Interviewer: The target is a mannose-6-phosphate isomerase type II C-terminal domain-containing protein from Bacteria. Everything said here about structure and binding is computed, not measured.

Target sequence: MNTIVNKPWGTYQVLDQGKNYLTKKIYVKPNGKLSLQSHRHRSEHWTIVQGVAEVTIDDKVFKLESNKSIFIPSKSKHSLANKYDSDLILIEVWYGDKLSEEDIIRYEDIYGRV
Starting binder sequence: GPEEAAAIYQAQMSVLNDQLDQVYILILENPGNPELKARLKEIKRELLRIYKIVRRLEEEAEEEIERRRRQ

Structure prediction before any mutation:
Amino acid sequence: MNTIVNKPWGTYQVLDQGKNYLTKKIYVKPNGKLSLQSHRHRSEHWTIVQGVAEVTIDDKVFKLESNKSIFIPSKSKHSLANKYDSDLILIEVWYGDKLSEEDIIRYEDIYGRV
Amino acid sequence: GPEEAAAIYQAQMSVLNDQLDQVYILILENPGNPELKARLKEIKRELLRIYKIVRRLEEEAEEEIERRRRQ
């Protein structure tokens, strides 16, 4: 059974996992935002399957509609926001040789505001 | 070594990140609760402290690799 994990911004669910990859379904509620973060030992691929995402990668901002994808290199600072009133759903693929949920720095939670 | 020490602190950050998420959820349910806001500030302060340690340890590991490459 693939557990749905609740977050302040929505949910995620691991769909599948292998030696060098992991896939997640990510739901971001209207006006939800994931903190600015980076990972040392994985890259990520995001495919937007419903809604519109605002993606930040290394100070560049991208607006991605459904059926668009983006690559996030390892160590790149990135964030994801749903700035709209509809649900955002994306598929996230991790790639790397040392995959872990603990491999994360969350920059806005270190310096951010309540 | 520094890489192994950094992994221990990264695991501590992971625990604090989980606690932070739970406090954020509770704040959504109880807006304006001063105890929750105080707890949030405490967790963020500890995260910053540990992050500085991890960054220093990662810098030490990079310096050691560079020193070995020059020998």

The first step makes three mutations in the binder: Leu20 to Glu, Lys44 to Glu and Leu48 to Ala. What do the old residues touch?

Designer: Leu20, on helix 1, and Lys44, on helix 2, both lie against the target's Asp109. Leu48, also on helix 2, covers the target's Ile110 and Tyr111. The triple mutant is predicted to bind far more weakly, so the starting design stays the best design so far. The model settles on no reliable pose, which leaves no new contacts to read. Two added acids near Asp109 probably repel it, though the three changes can't be separated.

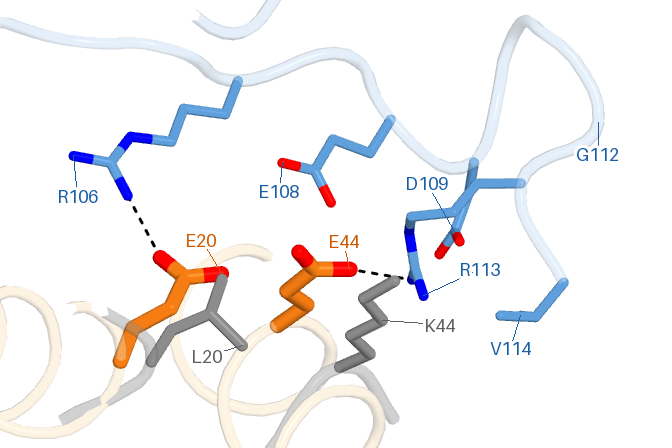
Close-up of Lys44 to Glu and Leu20 to Glu, with target residues Arg106, Asp109 and Val114 among those drawn; the old side chains are gray, the new ones orange and the target's residues blue. These views use one predicted model apiece and draw its polar contacts as dashes; the text goes by what most predictions agree on, which may be fewer bonds.

Interviewer: The next step combines Ala11 to Tyr, Ser14 to Leu and Tyr51 to Phe. Where do these sit?

Designer: Ala11 and Ser14 are on helix 1 near the target's Glu102, with Ala11 only grazing it. Tyr51, on helix 2, rests among the target's Ile105, Tyr107 and Ile110. The set is a poorer predicted binder, and the starting design is kept. Again there is no trustworthy pose. One possible reason is that the larger side chains at 11 and 14 crowd the contact with Glu102, but the loss can't be assigned to any one mutation.

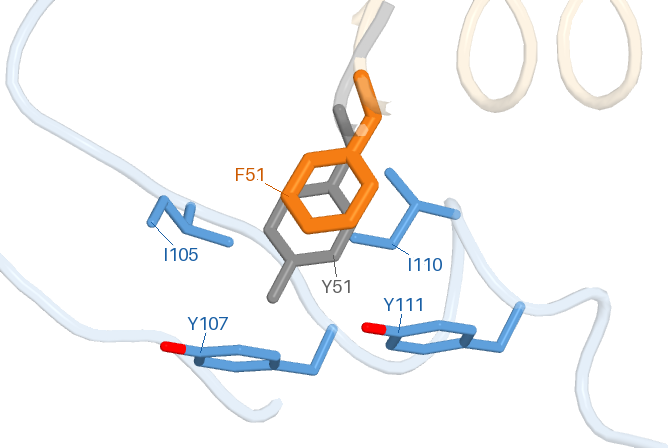
Close-up of Tyr51 to Phe, with target residues Ile105, Tyr107, Ile110 and Tyr111.

Interviewer: Now a single mutation, Gln10 to Phe. What does Gln10 do?

Designer: It sits on helix 1, and its side chain hydrogen-bonds to the target's backbone at Glu102 and Ile104. Changing it brings a predicted gain, and the Phe10 version becomes the best design so far. Phe10 now lies against the target's Arg40, Asp103, Ile104 and Ile105. Elsewhere, Met13 leaves Ile105 and Glu58 loses its salt bridge with Arg40. The likely benefit is a greasy ring covering two isoleucines, worth more in the model than what is given up.

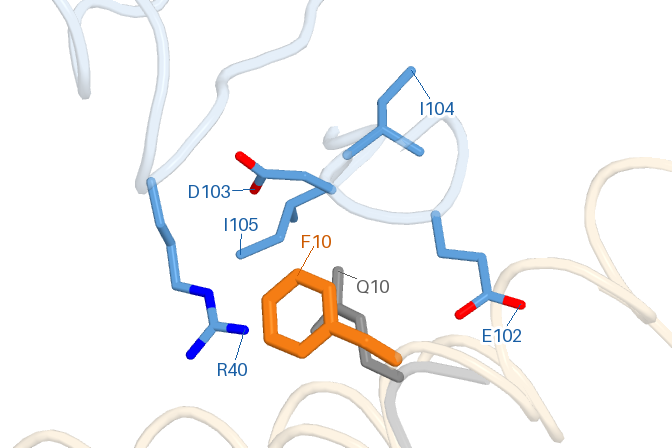
Close-up of Gln10 to Phe, with target residues Arg40, Glu102, Asp103, Ile104 and Ile105.

Interviewer: Position 10 changes again, Phe10 to Glu, together with Leu20 to Ile and Leu40 to Asn. What is at stake?

Designer: Phe10 has the contacts just described, Leu20 still meets Asp109, and Leu40 on helix 2 has no lasting contact with the target. This combination is predicted to bind much more weakly and is dropped. No dependable pose emerges. A charged Glu10 would suit the isoleucines poorly and add a negative charge near Asp103, but the other two mutations may share the blame.

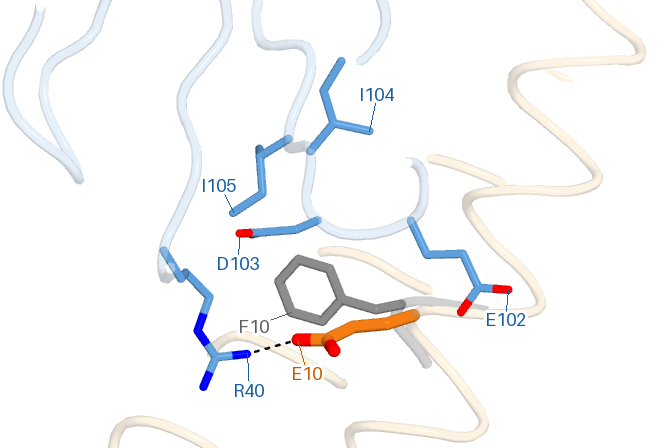
Close-up of Phe10 to Glu, with target residues Arg40, Glu102, Asp103, Ile104 and Ile105.

Interviewer: Next come Leu20 to Phe, Lys44 to Tyr and Glu58 to Asp. What do they replace?

Designer: Leu20 and Lys44 flank the target's Asp109, while Glu58, on helix 2, now makes only slight contact with Arg40. The outcome is a large predicted loss, so the Phe10 design stands. The pose is too uncertain to show what replaces those contacts. Losing the positive charge of Lys44 beside Asp109 is a plausible factor, though not an isolated one.

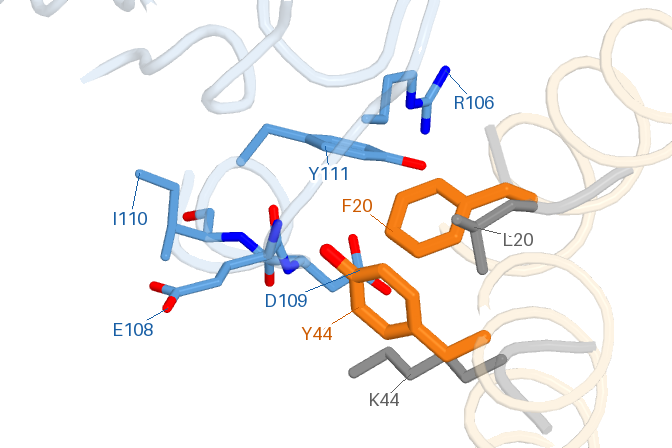
Close-up of Lys44 to Tyr and Leu20 to Phe, the variant laid onto the earlier design's pose, with target residues Arg106, Asp109, Ile110 and Tyr111 among those drawn.

Interviewer: This step has Ala6 to Arg, Phe10 to Gln and Asp21 to Leu, all on helix 1. What are the old contacts?

Designer: Ala6 lightly meets Arg40, and Phe10 covers the isoleucines. Asp21 forms salt bridges with the target's Lys7 and Arg106 and also touches Pro8. The triple mutant is a far poorer predicted binder, and it is not carried forward. Its pose is unreliable. Phe10 to Gln simply undoes the earlier gain; beyond that, Leu21 can't pair with two positive residues, and Arg6 brings positive charge towards Arg40. Their shares remain unknown.

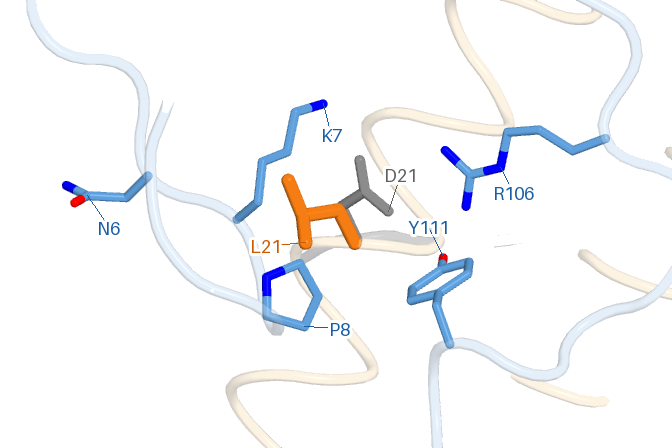
Close-up of Asp21 to Leu, the variant laid onto the earlier design's pose, with target residues Asn6, Lys7, Pro8, Arg106 and Tyr111.

Interviewer: Glu58 to His is tried alone. Does so light a contact matter?

Designer: Glu58 only just reaches Arg40 in the best design so far. Even so, the mutant is predicted to bind more weakly, and Glu58 stays. His58 holds no lasting contact with the target, although Asp21 gains some contact with Lys7. Glu58's negative charge near Arg40 may help even without a close contact.

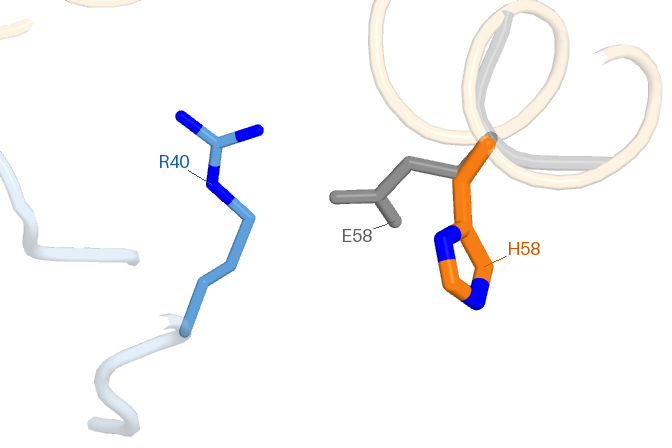
Close-up of Glu58 to His, with target residue Arg40.

Interviewer: Phe10 to Arg is another single mutation. What could Arg reach there?

Designer: Phe10 has Arg40, Asp103, Ile104 and Ile105 around it, so both charge and grease are on offer. Arg10 gives a predicted loss, and Phe10 is retained. The new side chain does form a salt bridge with Asp103, hydrogen-bonds to the backbone of Glu102 and touches Ile105. Met13 and Glu58 also regain contacts with Ile105 and Arg40. These additions don't make up the difference, perhaps because Arg covers the greasy patch less well.

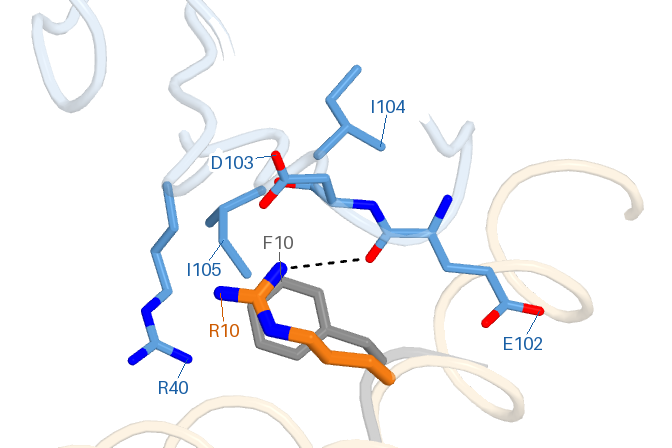
Close-up of Phe10 to Arg, with target residues Arg40, Glu102, Asp103, Ile104 and Ile105.

Interviewer: Three helix 1 mutations follow: Ala11 to Asn, Asn17 to Trp and Leu28 to Tyr. What do those positions meet?

Designer: Ala11 grazes Glu102, Asn17 lies on the target's Arg106, and Leu28 lightly meets Pro8 and Lys29. Together the mutations cause a large predicted loss, and none is kept. Asn11 does contact Glu102, and Trp17 spans Arg106 and Asp109, but Tyr28 finds no stable partner. The whole pose shifts: Tyr51 leaves Ile105 and Tyr107, and Tyr24 loses its hydrogen bond to Asp109. The bulk of Trp17 may push the binder out of place.

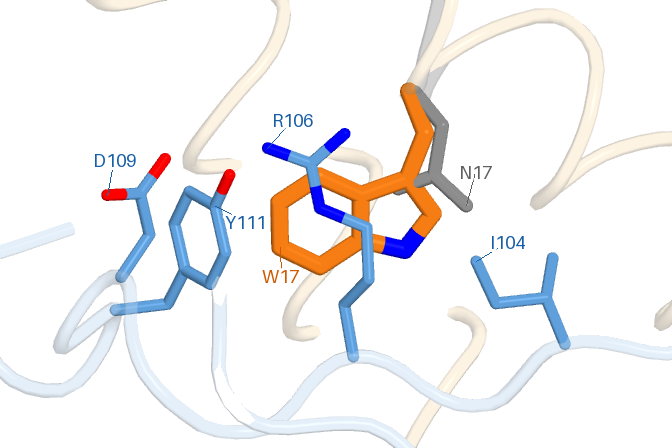
Close-up of Asn17 to Trp, with target residues Ile104, Arg106, Asp109 and Tyr111.

Interviewer: Now Phe10 to Met, Tyr24 to Glu and Glu62 to Asp. What changes hands?

Designer: Phe10 covers the isoleucines. Tyr24, on helix 1, touches Pro8 and hydrogen-bonds to Asp109, while Glu62, on helix 2, has no steady contact. The trio is predicted to bind more tightly and becomes the best design so far. Met10 keeps Asp103, Ile104 and Ile105, Asp62 forms a salt bridge with Arg40, and Glu58 recovers its own. Glu24 still meets Pro8 but sits near the like-charged Asp109, an apparent cost. The extra negative charge around Arg40 may explain the gain, though no single mutation can claim it.

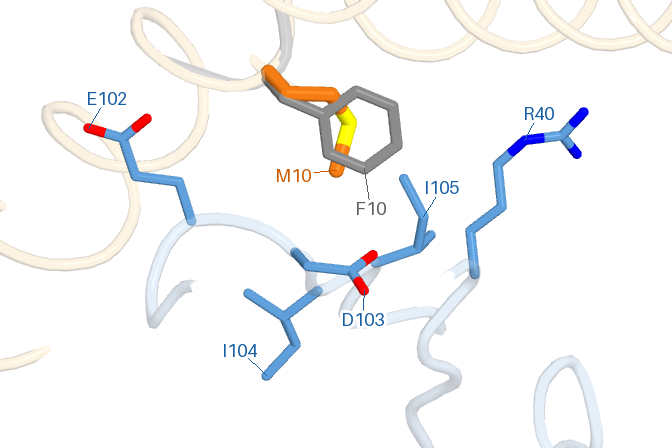
Close-up of Phe10 to Met, with target residues Arg40, Glu102, Asp103, Ile104 and Ile105.

Interviewer: The next set is Glu24 to Tyr, Glu58 to Arg and Asp62 to Leu. What would be lost?

Designer: Glu24 has its contact with Pro8 and its awkward closeness to Asp109. Glu58 and Asp62 both form salt bridges with Arg40. This variant is a far poorer predicted binder and is set aside. No reliable pose is available. Removing both acids, and putting an Arg near Arg40, would plausibly hurt; the part played by Tyr24 is unclear.

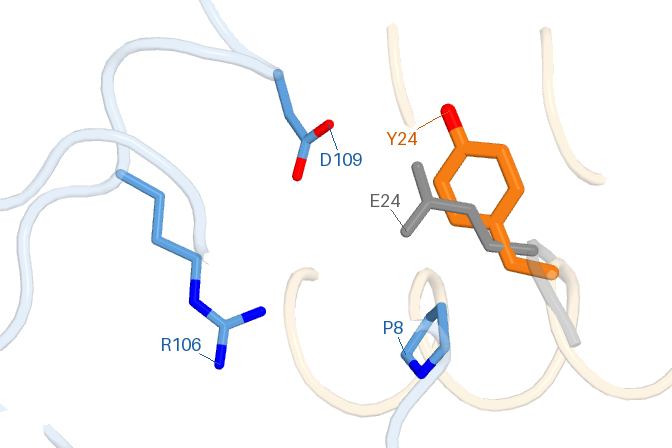
Close-up of Glu24 to Tyr, with target residues Pro8, Arg106 and Asp109.

Interviewer: Tyr51 to Ile comes alone. What does Tyr51 hold now?

Designer: It reaches the target's Ile105, Tyr107, Ile110 and Tyr111. The single swap brings a large predicted loss, so Tyr51 remains. Ile51 keeps Ile105 and Tyr107 but gives up Ile110 and Tyr111, and Leu20 leaves Asp109. A smaller side chain without a ring probably can't span the same surface.

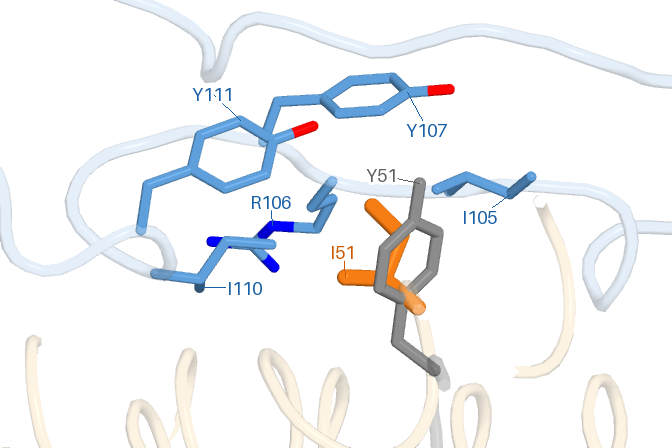
Close-up of Tyr51 to Ile, with target residues Ile105, Arg106, Tyr107, Ile110 and Tyr111.

Interviewer: What about Asp18 to Leu, Leu28 to Pro and Glu58 to Lys together?

Designer: Asp18, on helix 1, has no steady contact. Leu28, near the end of that helix, covers Pro8, and Glu58 pairs with Arg40. The combination is predicted to bind much more weakly and goes no further. The model offers no firm pose. Proline fits poorly within a helix, and Lys58 would face Arg40 with like charge; either could contribute.

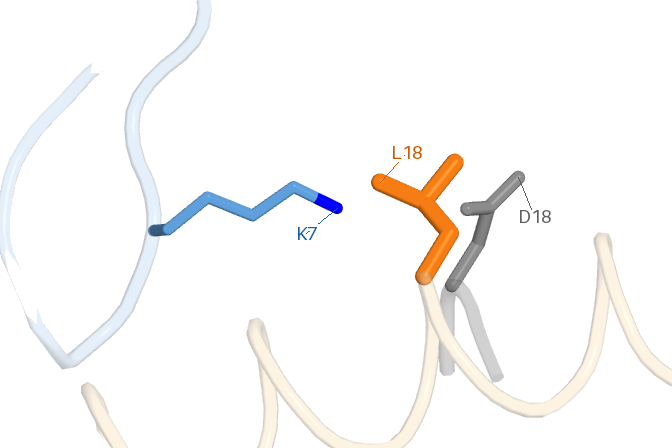
Close-up of Asp18 to Leu, the variant laid onto the earlier design's pose, with target residue Lys7.

Interviewer: Lys44 to Arg keeps the positive charge. Is it a neutral swap?

Designer: Lys44 lies against Asp109, and Arg44 goes on to form a salt bridge with it. Nevertheless, the mutation gives a predicted loss, and Lys44 stays. Leu48 drops its contacts with Ile110 and Tyr111. The larger Arg may disturb that neighboring greasy contact, costing more than the salt bridge returns.

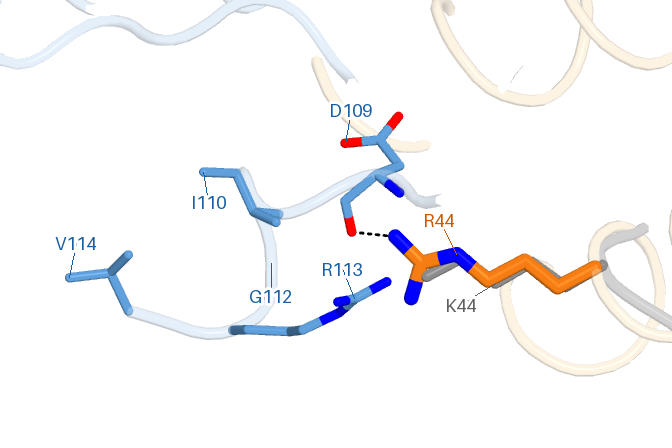
Close-up of Lys44 to Arg, with target residues Asp109, Ile110, Gly112, Arg113 and Val114.

Interviewer: Three helix 2 mutations are next: Arg55 to Met, Glu58 to His and Glu59 to Lys. What do the originals do?

Designer: Arg55 just reaches Tyr111, Glu58 has its salt bridge with Arg40, and Glu59 has no steady contact. The set is a better predicted binder and becomes the best design so far. Met55 now covers Ile105, and His58 still lies against Arg40, while Lys59 touches nothing lasting. On helix 1, Glu3 trades its salt bridge with Lys98 for one with Arg40 and adds a hydrogen bond to His41. Greasy Met55 suits Ile105, and Glu3 may cover for the lost acid at 58. Since His58 alone loses in an earlier background, its effect seems to depend on its surroundings.

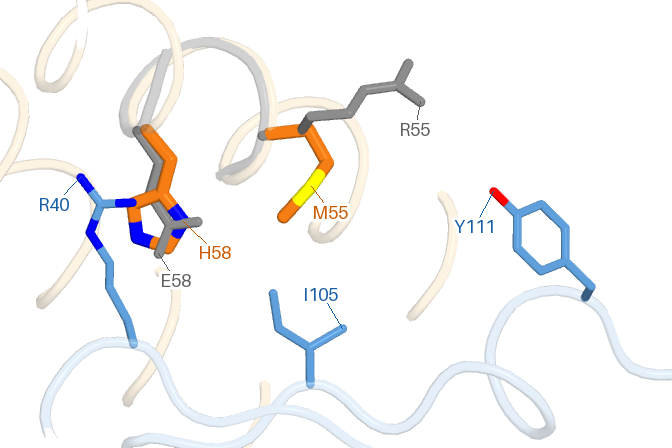
Close-up of Glu58 to His and Arg55 to Met, with target residues Arg40, Ile105 and Tyr111.

Interviewer: And Ile25 to Thr, Lys41 to Arg and Lys44 to Ala?

Designer: Ile25, on helix 1, covers Lys7 and Pro8. On helix 2, Lys41 grazes Val114, and Lys44 meets Asp109 and Gly112. The result is a large predicted loss, and the mutations are rejected. The pose can't be trusted. Ala44 lacks the charge to complement Asp109, and Thr25 offers less greasy surface to Pro8, but the mutations aren't tested separately.

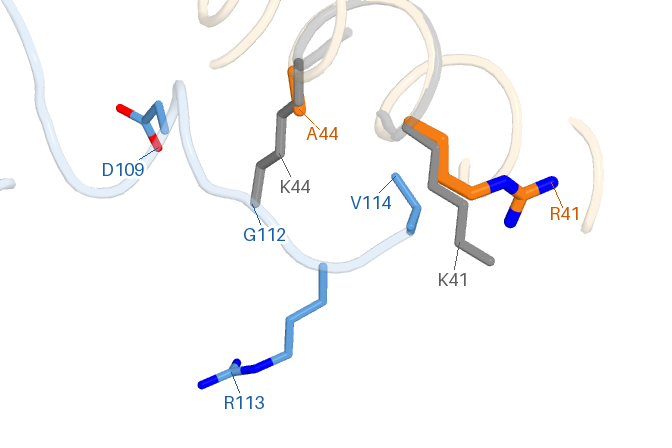
Close-up of Lys44 to Ala and Lys41 to Arg, the variant laid onto the earlier design's pose, with target residues Asp109, Gly112, Arg113 and Val114.

Interviewer: Which design finishes best?

Designer: The one carrying Met10, Glu24, Met55, His58, Lys59 and Asp62. It is predicted to bind far more tightly than the starting design.

Final binder sequence: GPEEAAAIYMAQMSVLNDQLDQVEILILENPGNPELKARLKEIKRELLRIYKIVMRLHKEADEEIERRRRQ

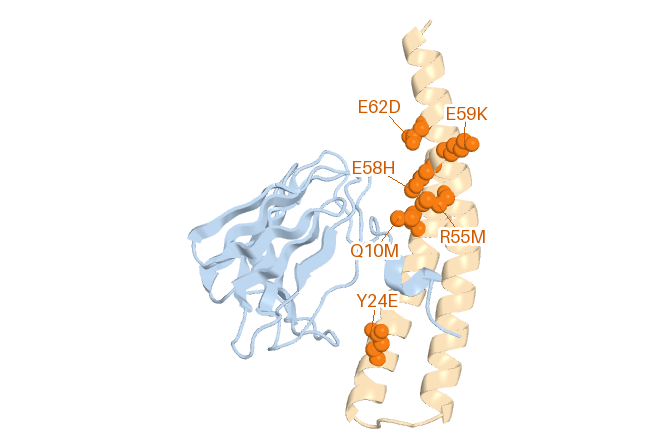
The whole final complex, with the target pale blue, the binder pale orange and the side chains that differ from the start shown as orange spheres.

Interviewer: What does this target want from a binder?

Designer: The predictions favor a greasy center with matched charges around it. Position 10 wants a greasy side chain against Ile104 and Ile105: Phe beats both Gln and Arg in single swaps, and Met arrives within a winning set. Tyr51 is strongly favored over Ile, while Phe there is tested only in a losing group. Met55 appears to extend this greasy contact, and Leu48 looks worth keeping beside Ile110.

Around that center, Asp21 suits Lys7 and Arg106, and Lys44 suits Asp109, where even Arg loses. Acids at positions 3 and 62 suit Arg40. Position 58 depends on context: His loses alone but sits in the final design, while Arg and Lys appear only in losing sets. Leu20, Ile25 and Leu28 complete the helix 1 contact, and every set that changes them loses, though never in isolation.

The things to avoid are polar or charged residues at position 10, extra positive charge near Arg40 and bulky changes that may shift the pose. Acids near Asp109 also look risky, yet Glu24 is carried in a winning set, so that warning isn't absolute. A new salt bridge alone doesn't ensure a predicted gain, as Arg10 and Arg44 both show.